# Mutating a minibinder against a DUF6843 domain-containing protein

Our target is a DUF6843 domain-containing protein from Bacteroidota.

Target sequence: MRTTLIFLSLLFIMIGCSTGGEQEVLVVPKNFKGYVLVIFDQKNGQPIRYMGKKRVYEIPANGILKTQFKVNNGWRDLTEYYVNEISPENMLPSFVEAEKIPKGKTVGFMGETGTVKKNSKSTERVEFSEFYIGARSDIEKAKNLVEKLDIANL

Starting binder: MIREFQVGDSVVEVDEDSGEIVVASVSGVPPSIKAHHKARKAVAEYYGVDPDSEEFKQGKLRLPR

Folding the sequences together gives this model.
Amino acid sequence: MRTTLIFLSLLFIMIGCSTGGEQEVLVVPKNFKGYVLVIFDQKNGQPIRYMGKKRVYEIPANGILKTQFKVNNGWRDLTEYYVNEISPENMLPSFVEAEKIPKGKTVGFMGETGTVKKNSKSTERVEFSEFYIGARSDIEKAKNLVEKLDIANL
Amino acid sequence: MIREFQVGDSVVEVDEDSGEIVVASVSGVPPSIKAHHKARKAVAEYYGVDPDSEEFKQGKLRLPR
Repeated sequence: MRTTLIFLSLLFIMIGCSTGGEQEVLVVPKNFKGYVLVIFDQKNGQPIRYMGKKRVYEIPANGILKTQFKVNNGWRDLTEYYVNEISPENMLPSFVEAEKIPKGKTVGFMGETGTVKKNSKSTERVEFSEFYIGARSDIEKAKNLVEKLDIANL
Repeated sequence: MIREFQVGDSVVEVDEDSGEIVVASVSGVPPSIKAHHKARKAVAEYYGVDPDSEEFKQGKLRLPR
């Protein structure tokens, strides 16, 4: 009887119309504060790594990760942030809205995910996500610093 | 439908069907994170969405249907 297989195939197609993204885990070195840039679709970048269904980004000391992952478009739950290694003791609180960050608390803060072309004539795209680690003042400094970067030449 | 905006030194393309936003620098100007932030803010203002919203920060424009 092949009716069940057809039904499951149709269900899979309907789920595939979802705009949902993959869950993200971001690991930074001890004492890291500042901006994090994850630059996607880099053939010579960090190999793809999962923890279950969650993407794992292991951030270098300079905060700039080139990864073989493709850009993570679509809705997803808040990024999980860990210092040094993935464990409950090393998890940082995660925020999206700057005004909700408690003063003096070190947190992970979600920035923007974006796509840029190198110029109007280029077909080559640079796809990236921004994250920030630190207290509110660290995050404000990091946003100012990251805005000076030429994303195509990192 | 692709809608185009000029924002400073960028041309911004919005695919209103998919919600994708692509920022391209004008010829001879390298892309920057600053130019990207400015472009996305302008798009958010045009469509009346909160540029600080989680959904917009995740890279897609959600348009009502």

Every structure and outcome here is a computed prediction, and none has been confirmed by experiment.

## Glutamate 13 to leucine, lysine 34 to methionine, glutamate 54 to glutamine

This variant ranks far worse than its parent, the starting binder. In the parent, binder Lys34 rests against target Glu147, and binder Glu54 against target Trp75, Val96 and Met110. The variant cannot be placed reliably, so we cannot tell which mutation matters.

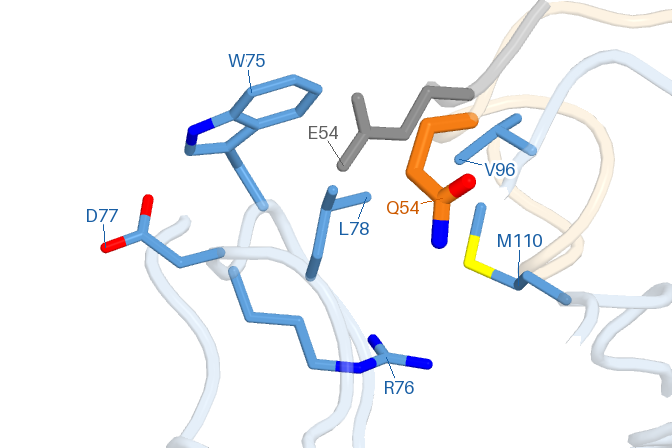
Glutamate 54 (gray) to glutamine (orange), overlaid on the parent's pose, with target Trp75, Val96 and Met110 in blue. Throughout, dashed lines are the polar contacts of just the one model drawn; a bond that most other predictions lack is treated as absent in the text.

## Proline 30 to serine, histidine 37 to arginine, lysine 57 to methionine

The ranking hardly moves, and we keep the parent. Binder Arg37 turns hydrogen bonds with target Glu130 and Glu147 into salt bridges, while Ser30 gains hydrogen bonds to target Lys118, Asp150 and Asn153. Methionine, lacking lysine's amine, loses the bonds to the target backbone at Val96 and Met110. Gains and losses may cancel.

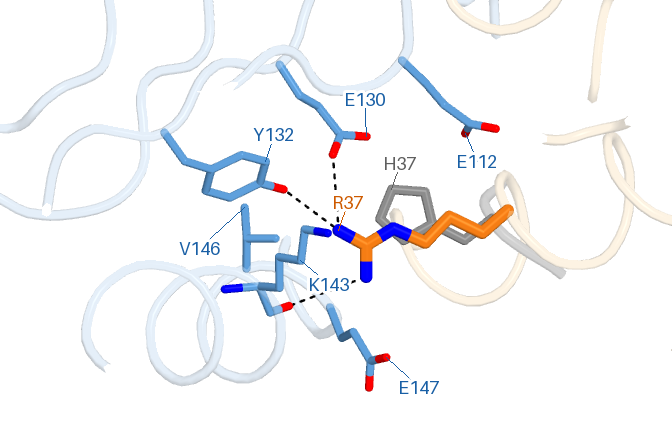
Histidine 37 to arginine, with target Glu130, Tyr132, Lys143 and Glu147.

## Isoleucine 33 to valine, glutamate 55 to aspartate, lysine 57 to glutamine

Together, these rank far worse. The smaller valine no longer reaches target Phe128, while aspartate still touches target Trp75. Binder Gln57 keeps only its backbone bond to target Thr113, giving up lysine's contacts with Val96 and Met110 through Glu112. Thinner packing is a plausible cause.

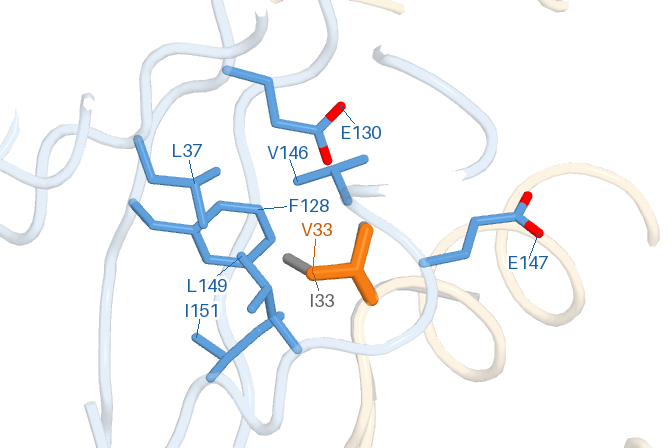
Isoleucine 33 to valine, with target Phe128, Val146 and Ile151.

## Glutamate 13 to glutamine, serine 25 to histidine, glutamine 58 to tryptophan

Here we get a far worse ranking. The parent's Gln58 nestles against target Trp75, Arg76 and Met110 and hydrogen-bonds to the Arg76 backbone. Tryptophan may be too bulky there, but the variant's position is too uncertain to check.

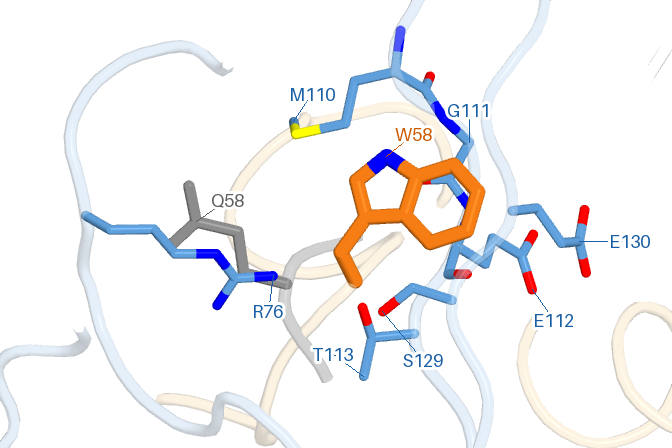
Glutamine 58 to tryptophan, overlaid on the parent's pose, with target Arg76 and Met110.

## Glutamate 20 to alanine, alanine 24 to proline, histidine 37 to glutamate

This combination ranks far worse, with no dependable model of the complex. Chemistry offers some suspects. Binder Glu37 would face the like charges of target Glu130 and Glu147, and proline could distort the binder strand that pairs with target Thr115 and Lys117.

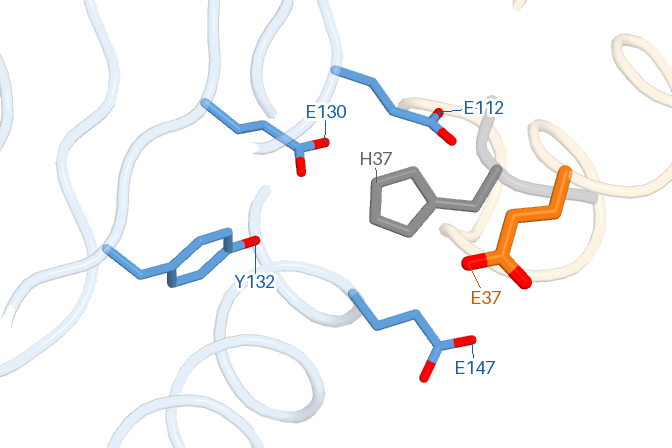
Histidine 37 to glutamate, with target Glu112, Glu130 and Glu147.

## Valine 29 to tyrosine, isoleucine 33 to valine, lysine 34 to histidine

The variant ranks about level with the parent, which stays. Binder Val33 again loses target Phe128, but now leans on Leu149. Binder His34 adds a hydrogen bond to target Glu147, and the tyrosine only grazes target Lys118. So valine can be tolerated, at least in this company.

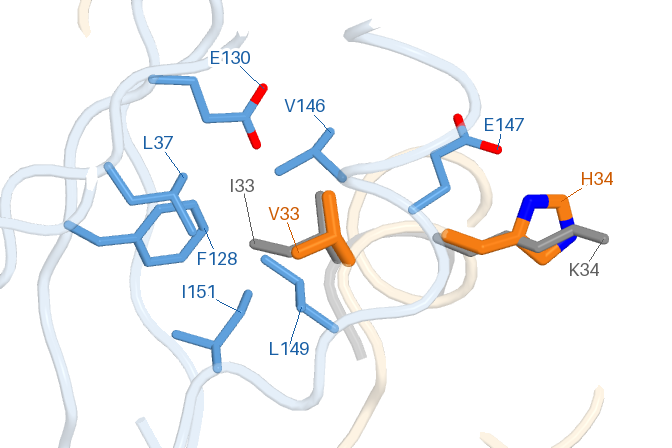
Isoleucine 33 to valine and lysine 34 to histidine, with target Phe128, Glu147 and Leu149.

## Glutamate 20 to tyrosine, histidine 36 to glutamine, lysine 57 to aspartate

These mutations rank far worse and leave the binder's placement unresolved. The parent's His36 lies against target Gly114, Val116 and Phe128, and its Lys57 donates hydrogen bonds to the target backbone. A charged aspartate cannot donate them, and target Glu112 might repel it.

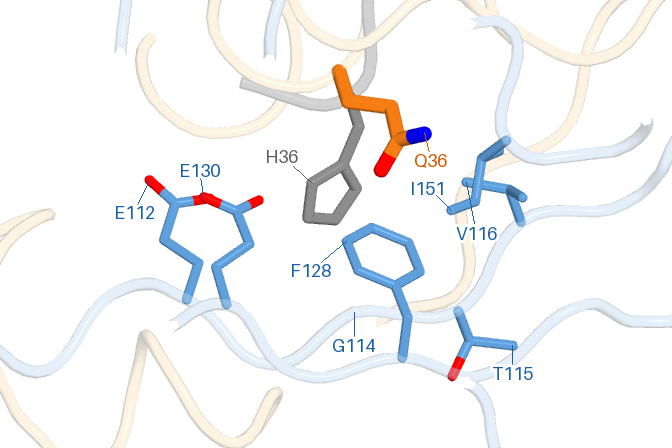
Histidine 36 to glutamine, overlaid on the parent's pose, with target Glu112, Val116 and Phe128.

## Alanine 24 to leucine, histidine 36 to arginine, glutamine 58 to threonine

Again the ranking is far worse. Leucine adds bulk beside target Lys117, arginine replaces a compact ring near target Phe128, and threonine may fall short of target Arg76. Without a trustworthy structure, these explanations remain guesses.

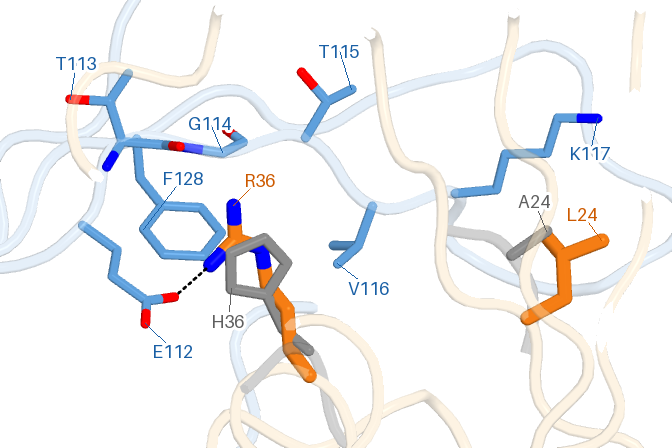
Histidine 36 to arginine and alanine 24 to leucine, with target Val116, Lys117 and Phe128.

## Isoleucine 21 to leucine, serine 27 to valine, glutamate 54 to lysine

This is roughly a tie, so the parent stands. Despite its reversed charge, binder Lys54 still touches target Val96 and Met110, trading Trp75 for a hydrogen bond to the Arg76 backbone. Binder Val27 meets target Asn119, while the leucine stays peripheral. Position 54 apparently need not be acidic.

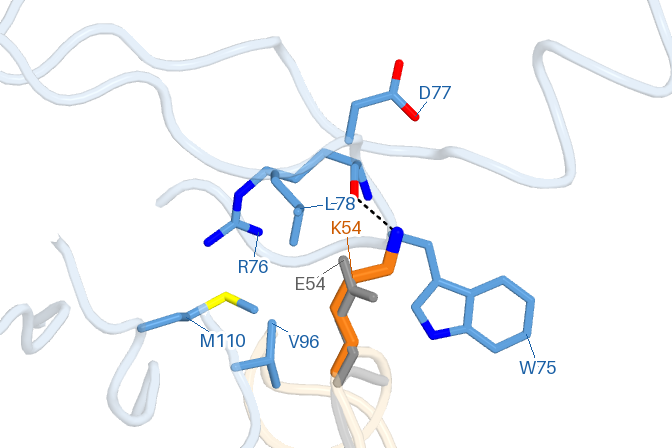
Glutamate 54 to lysine, with target Trp75, Arg76, Val96 and Met110.

## Glutamate 13 to aspartate, valine 22 to threonine, histidine 37 to lysine

The variant ranks worse. Binder Lys37 forms a salt bridge with target Glu130 but lacks histidine's hydrogen bond to Glu147. Binder Thr22 exchanges contact with target Thr115 for a hydrogen bond to Arg125, and the aspartate makes no lasting contact. The new bonds seem not to repay the losses.

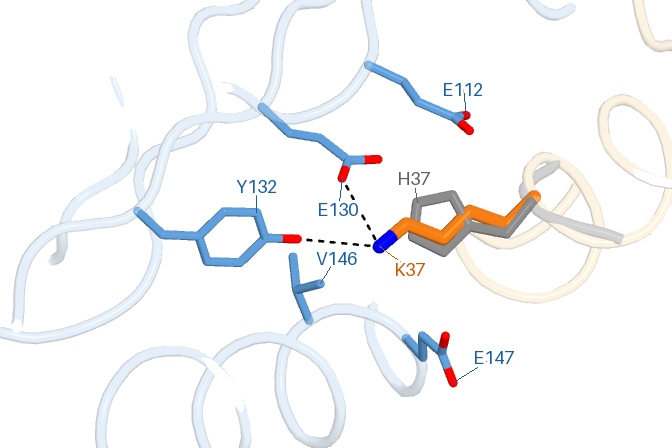
Histidine 37 to lysine, with target Glu130 and Glu147.

## Alanine 24 to isoleucine, serine 25 to glutamate, glutamine 58 to methionine

We see a worse ranking here too. Isoleucine keeps alanine's neighbors, and binder Glu25 only brushes the target. Methionine still fits against target Trp75, Arg76 and Met110, but its side chain cannot replace glutamine's hydrogen bond to the Arg76 backbone. That loss may contribute.

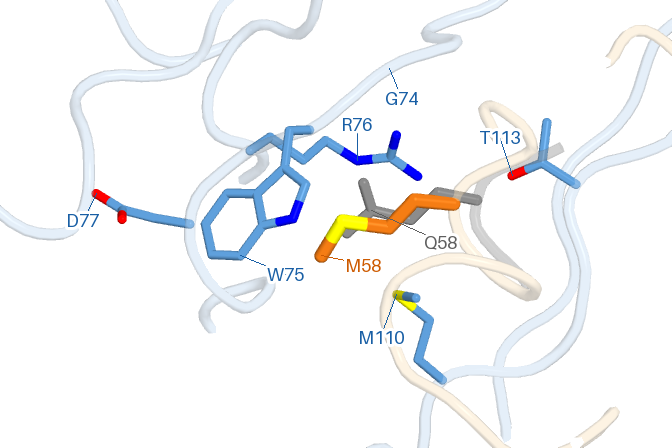
Glutamine 58 to methionine, with target Trp75, Arg76 and Met110.

## Alanine 24 to serine, proline 30 to serine, lysine 57 to arginine

This variant ranks better and becomes the parent, with all three mutations carried forward. Binder Ser30 hydrogen-bonds to target Asp150 and, backbone to backbone, to Lys118. Binder Ser24 stays against target Lys117 and Asn119.

Recall that Ser30 gave no net gain in the variant containing Met57. Arginine preserves the bonds to the target backbone at Val96 and Met110, so perhaps the loop's gain now comes without that cost.

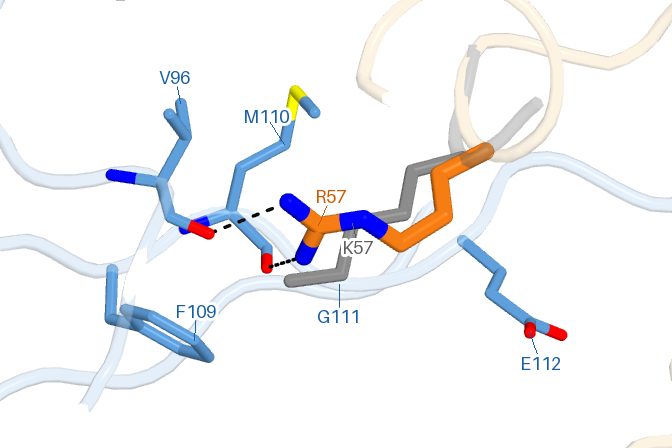
Lysine 57 to arginine, with target Val96, Met110 and Glu112.

## Glutamine 6 to glutamate, glutamate 54 to isoleucine, lysine 60 to asparagine

Against the new parent, this ranks far worse, and no reliable arrangement emerges. The parent's Gln6 has no stable target partner, and its Lys60 touches target Asn73. Branched isoleucine might fit poorly beside target Val96 and Met110, but the contacts cannot settle it.

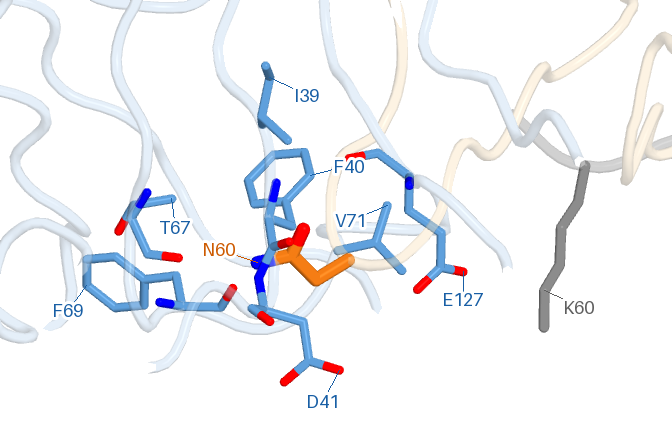
Lysine 60 to asparagine, overlaid on the parent's pose, with target Phe40, Phe69 and Val71.

## Glutamate 13 to aspartate, lysine 34 to glutamate, arginine 40 to glutamate

The result ranks far worse. Binder Glu34 puts negative charge beside target Glu147, and binder Glu40 replaces a salt bridge to target Glu112 with a like-charge pairing. The shorter aspartate also loses the parent's salt bridge to target Lys117. Electrostatics is the likely explanation.

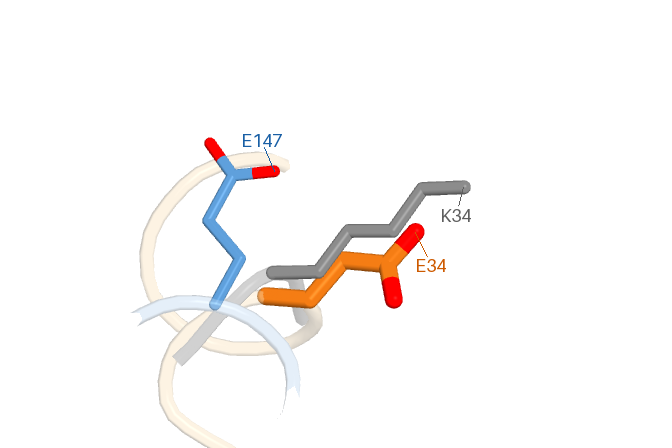
Lysine 34 to glutamate, with target Glu147.

## Proline 31 to leucine, lysine 60 to asparagine, arginine 62 to proline

This set ranks better, and all three mutations pass into the new parent. Binder Leu31 keeps contact with target Val116 while its backbone bonds to Asp150 and Ile151, plausibly helped by the amide hydrogen that proline lacks. Binder Asn60 adds a hydrogen bond to target Asn73, and position 62 remains unengaged. Nearby, binder Ser25 gains a backbone bond to target Lys118, though Ser30 lets go of target Asp150. We cannot credit any one mutation.

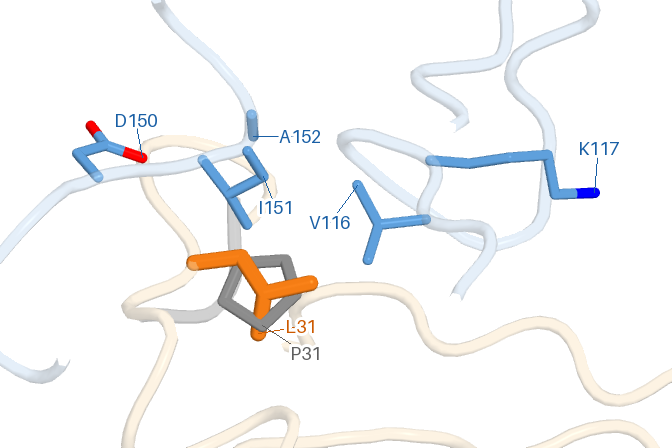
Proline 31 to leucine, with target Val116, Asp150 and Ile151.

## Glutamate 13 to histidine, isoleucine 21 to valine, histidine 37 to lysine

Compared with that parent, the variant ranks far worse. Binder His13 forfeits the salt bridge to target Lys117, and the valine remains marginal. Binder Lys37 pairs with target Glu130 but leaves Glu147 altogether, again suggesting that this position should engage both glutamates.

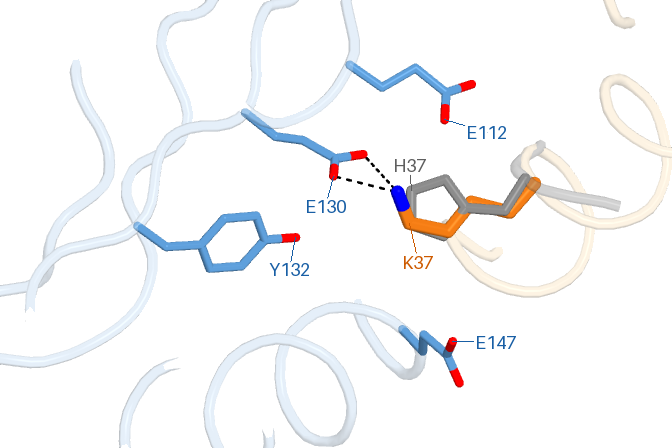
Histidine 37 to lysine, with target Glu112, Glu130 and Glu147.

## Serine 25 to glycine, histidine 36 to leucine, arginine 57 to asparagine

These rank far worse, so we keep the parent. Binder Gly25 and Leu36 hold their predecessors' contacts and even extend them. The short asparagine, however, loses target Val96 and Met110, and the binder loop loses backbone bonds to target Asp150 and Asn153. Met57 was tolerated with the same contacts as Asn57, so those contacts alone do not explain the drop.

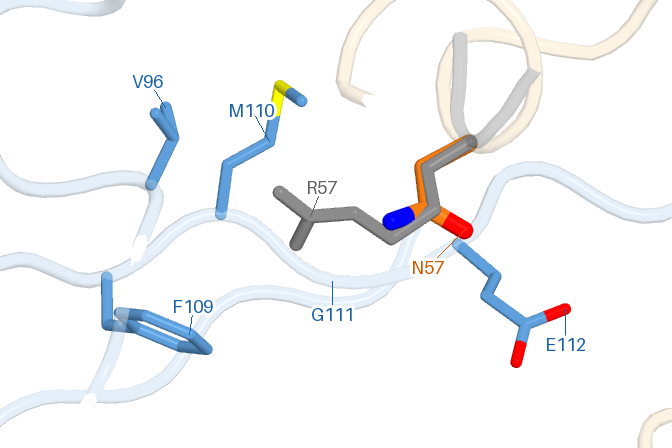
Arginine 57 to asparagine, with target Val96, Met110 and Glu112.

## The final design and what this target wants

The best design carries Ser24, Ser30, Leu31, Arg57, Asn60 and Pro62. It ranks far better than the start, and its interface is predicted with confidence.

Final binder: MIREFQVGDSVVEVDEDSGEIVVSSVSGVSLSIKAHHKARKAVAEYYGVDPDSEEFRQGNLPLPR

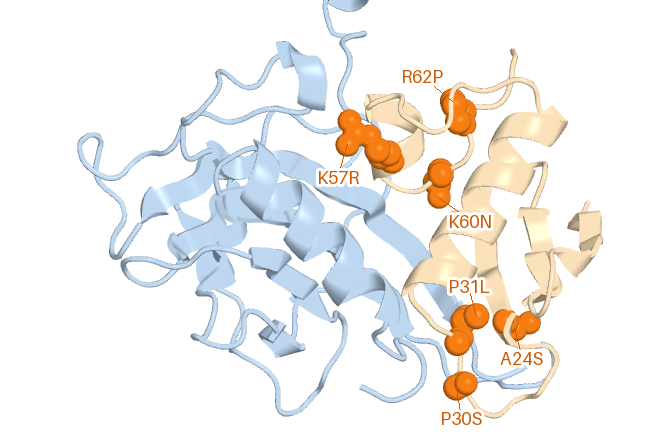
The final complex, with the target pale blue, the binder pale orange and the mutated side chains as orange spheres.

Because mutations always come in groups, our lessons are inferences. The predictions favor backbone pairing, with binder Val23 and Ser25 along target Thr115, Lys117 and Lys118. In the following binder loop, they favor serine at 30 and leucine at 31 over prolines.

On the binder's first helix, they favor a hydrophobic residue at 33 against target Val146 and Ile151, and histidine at 36 against target Val116 and Phe128. Histidine or arginine at 37 engages target Glu130 and Glu147, and arginine at 40 answers target Glu112.

Around the second helix, they favor a long hydrogen-bond donor at 57 for the target backbone at Val96 and Met110, glutamine at 58 for target Arg76, and possibly asparagine at 60 for target Asn73. Elsewhere, they favor keeping binder Glu13 opposite target Lys117.

What they disfavor is lysine at 37, shorter polar side chains at 57, and acidic residues at 34, 37 or 40, where the binder faces the target's own glutamates.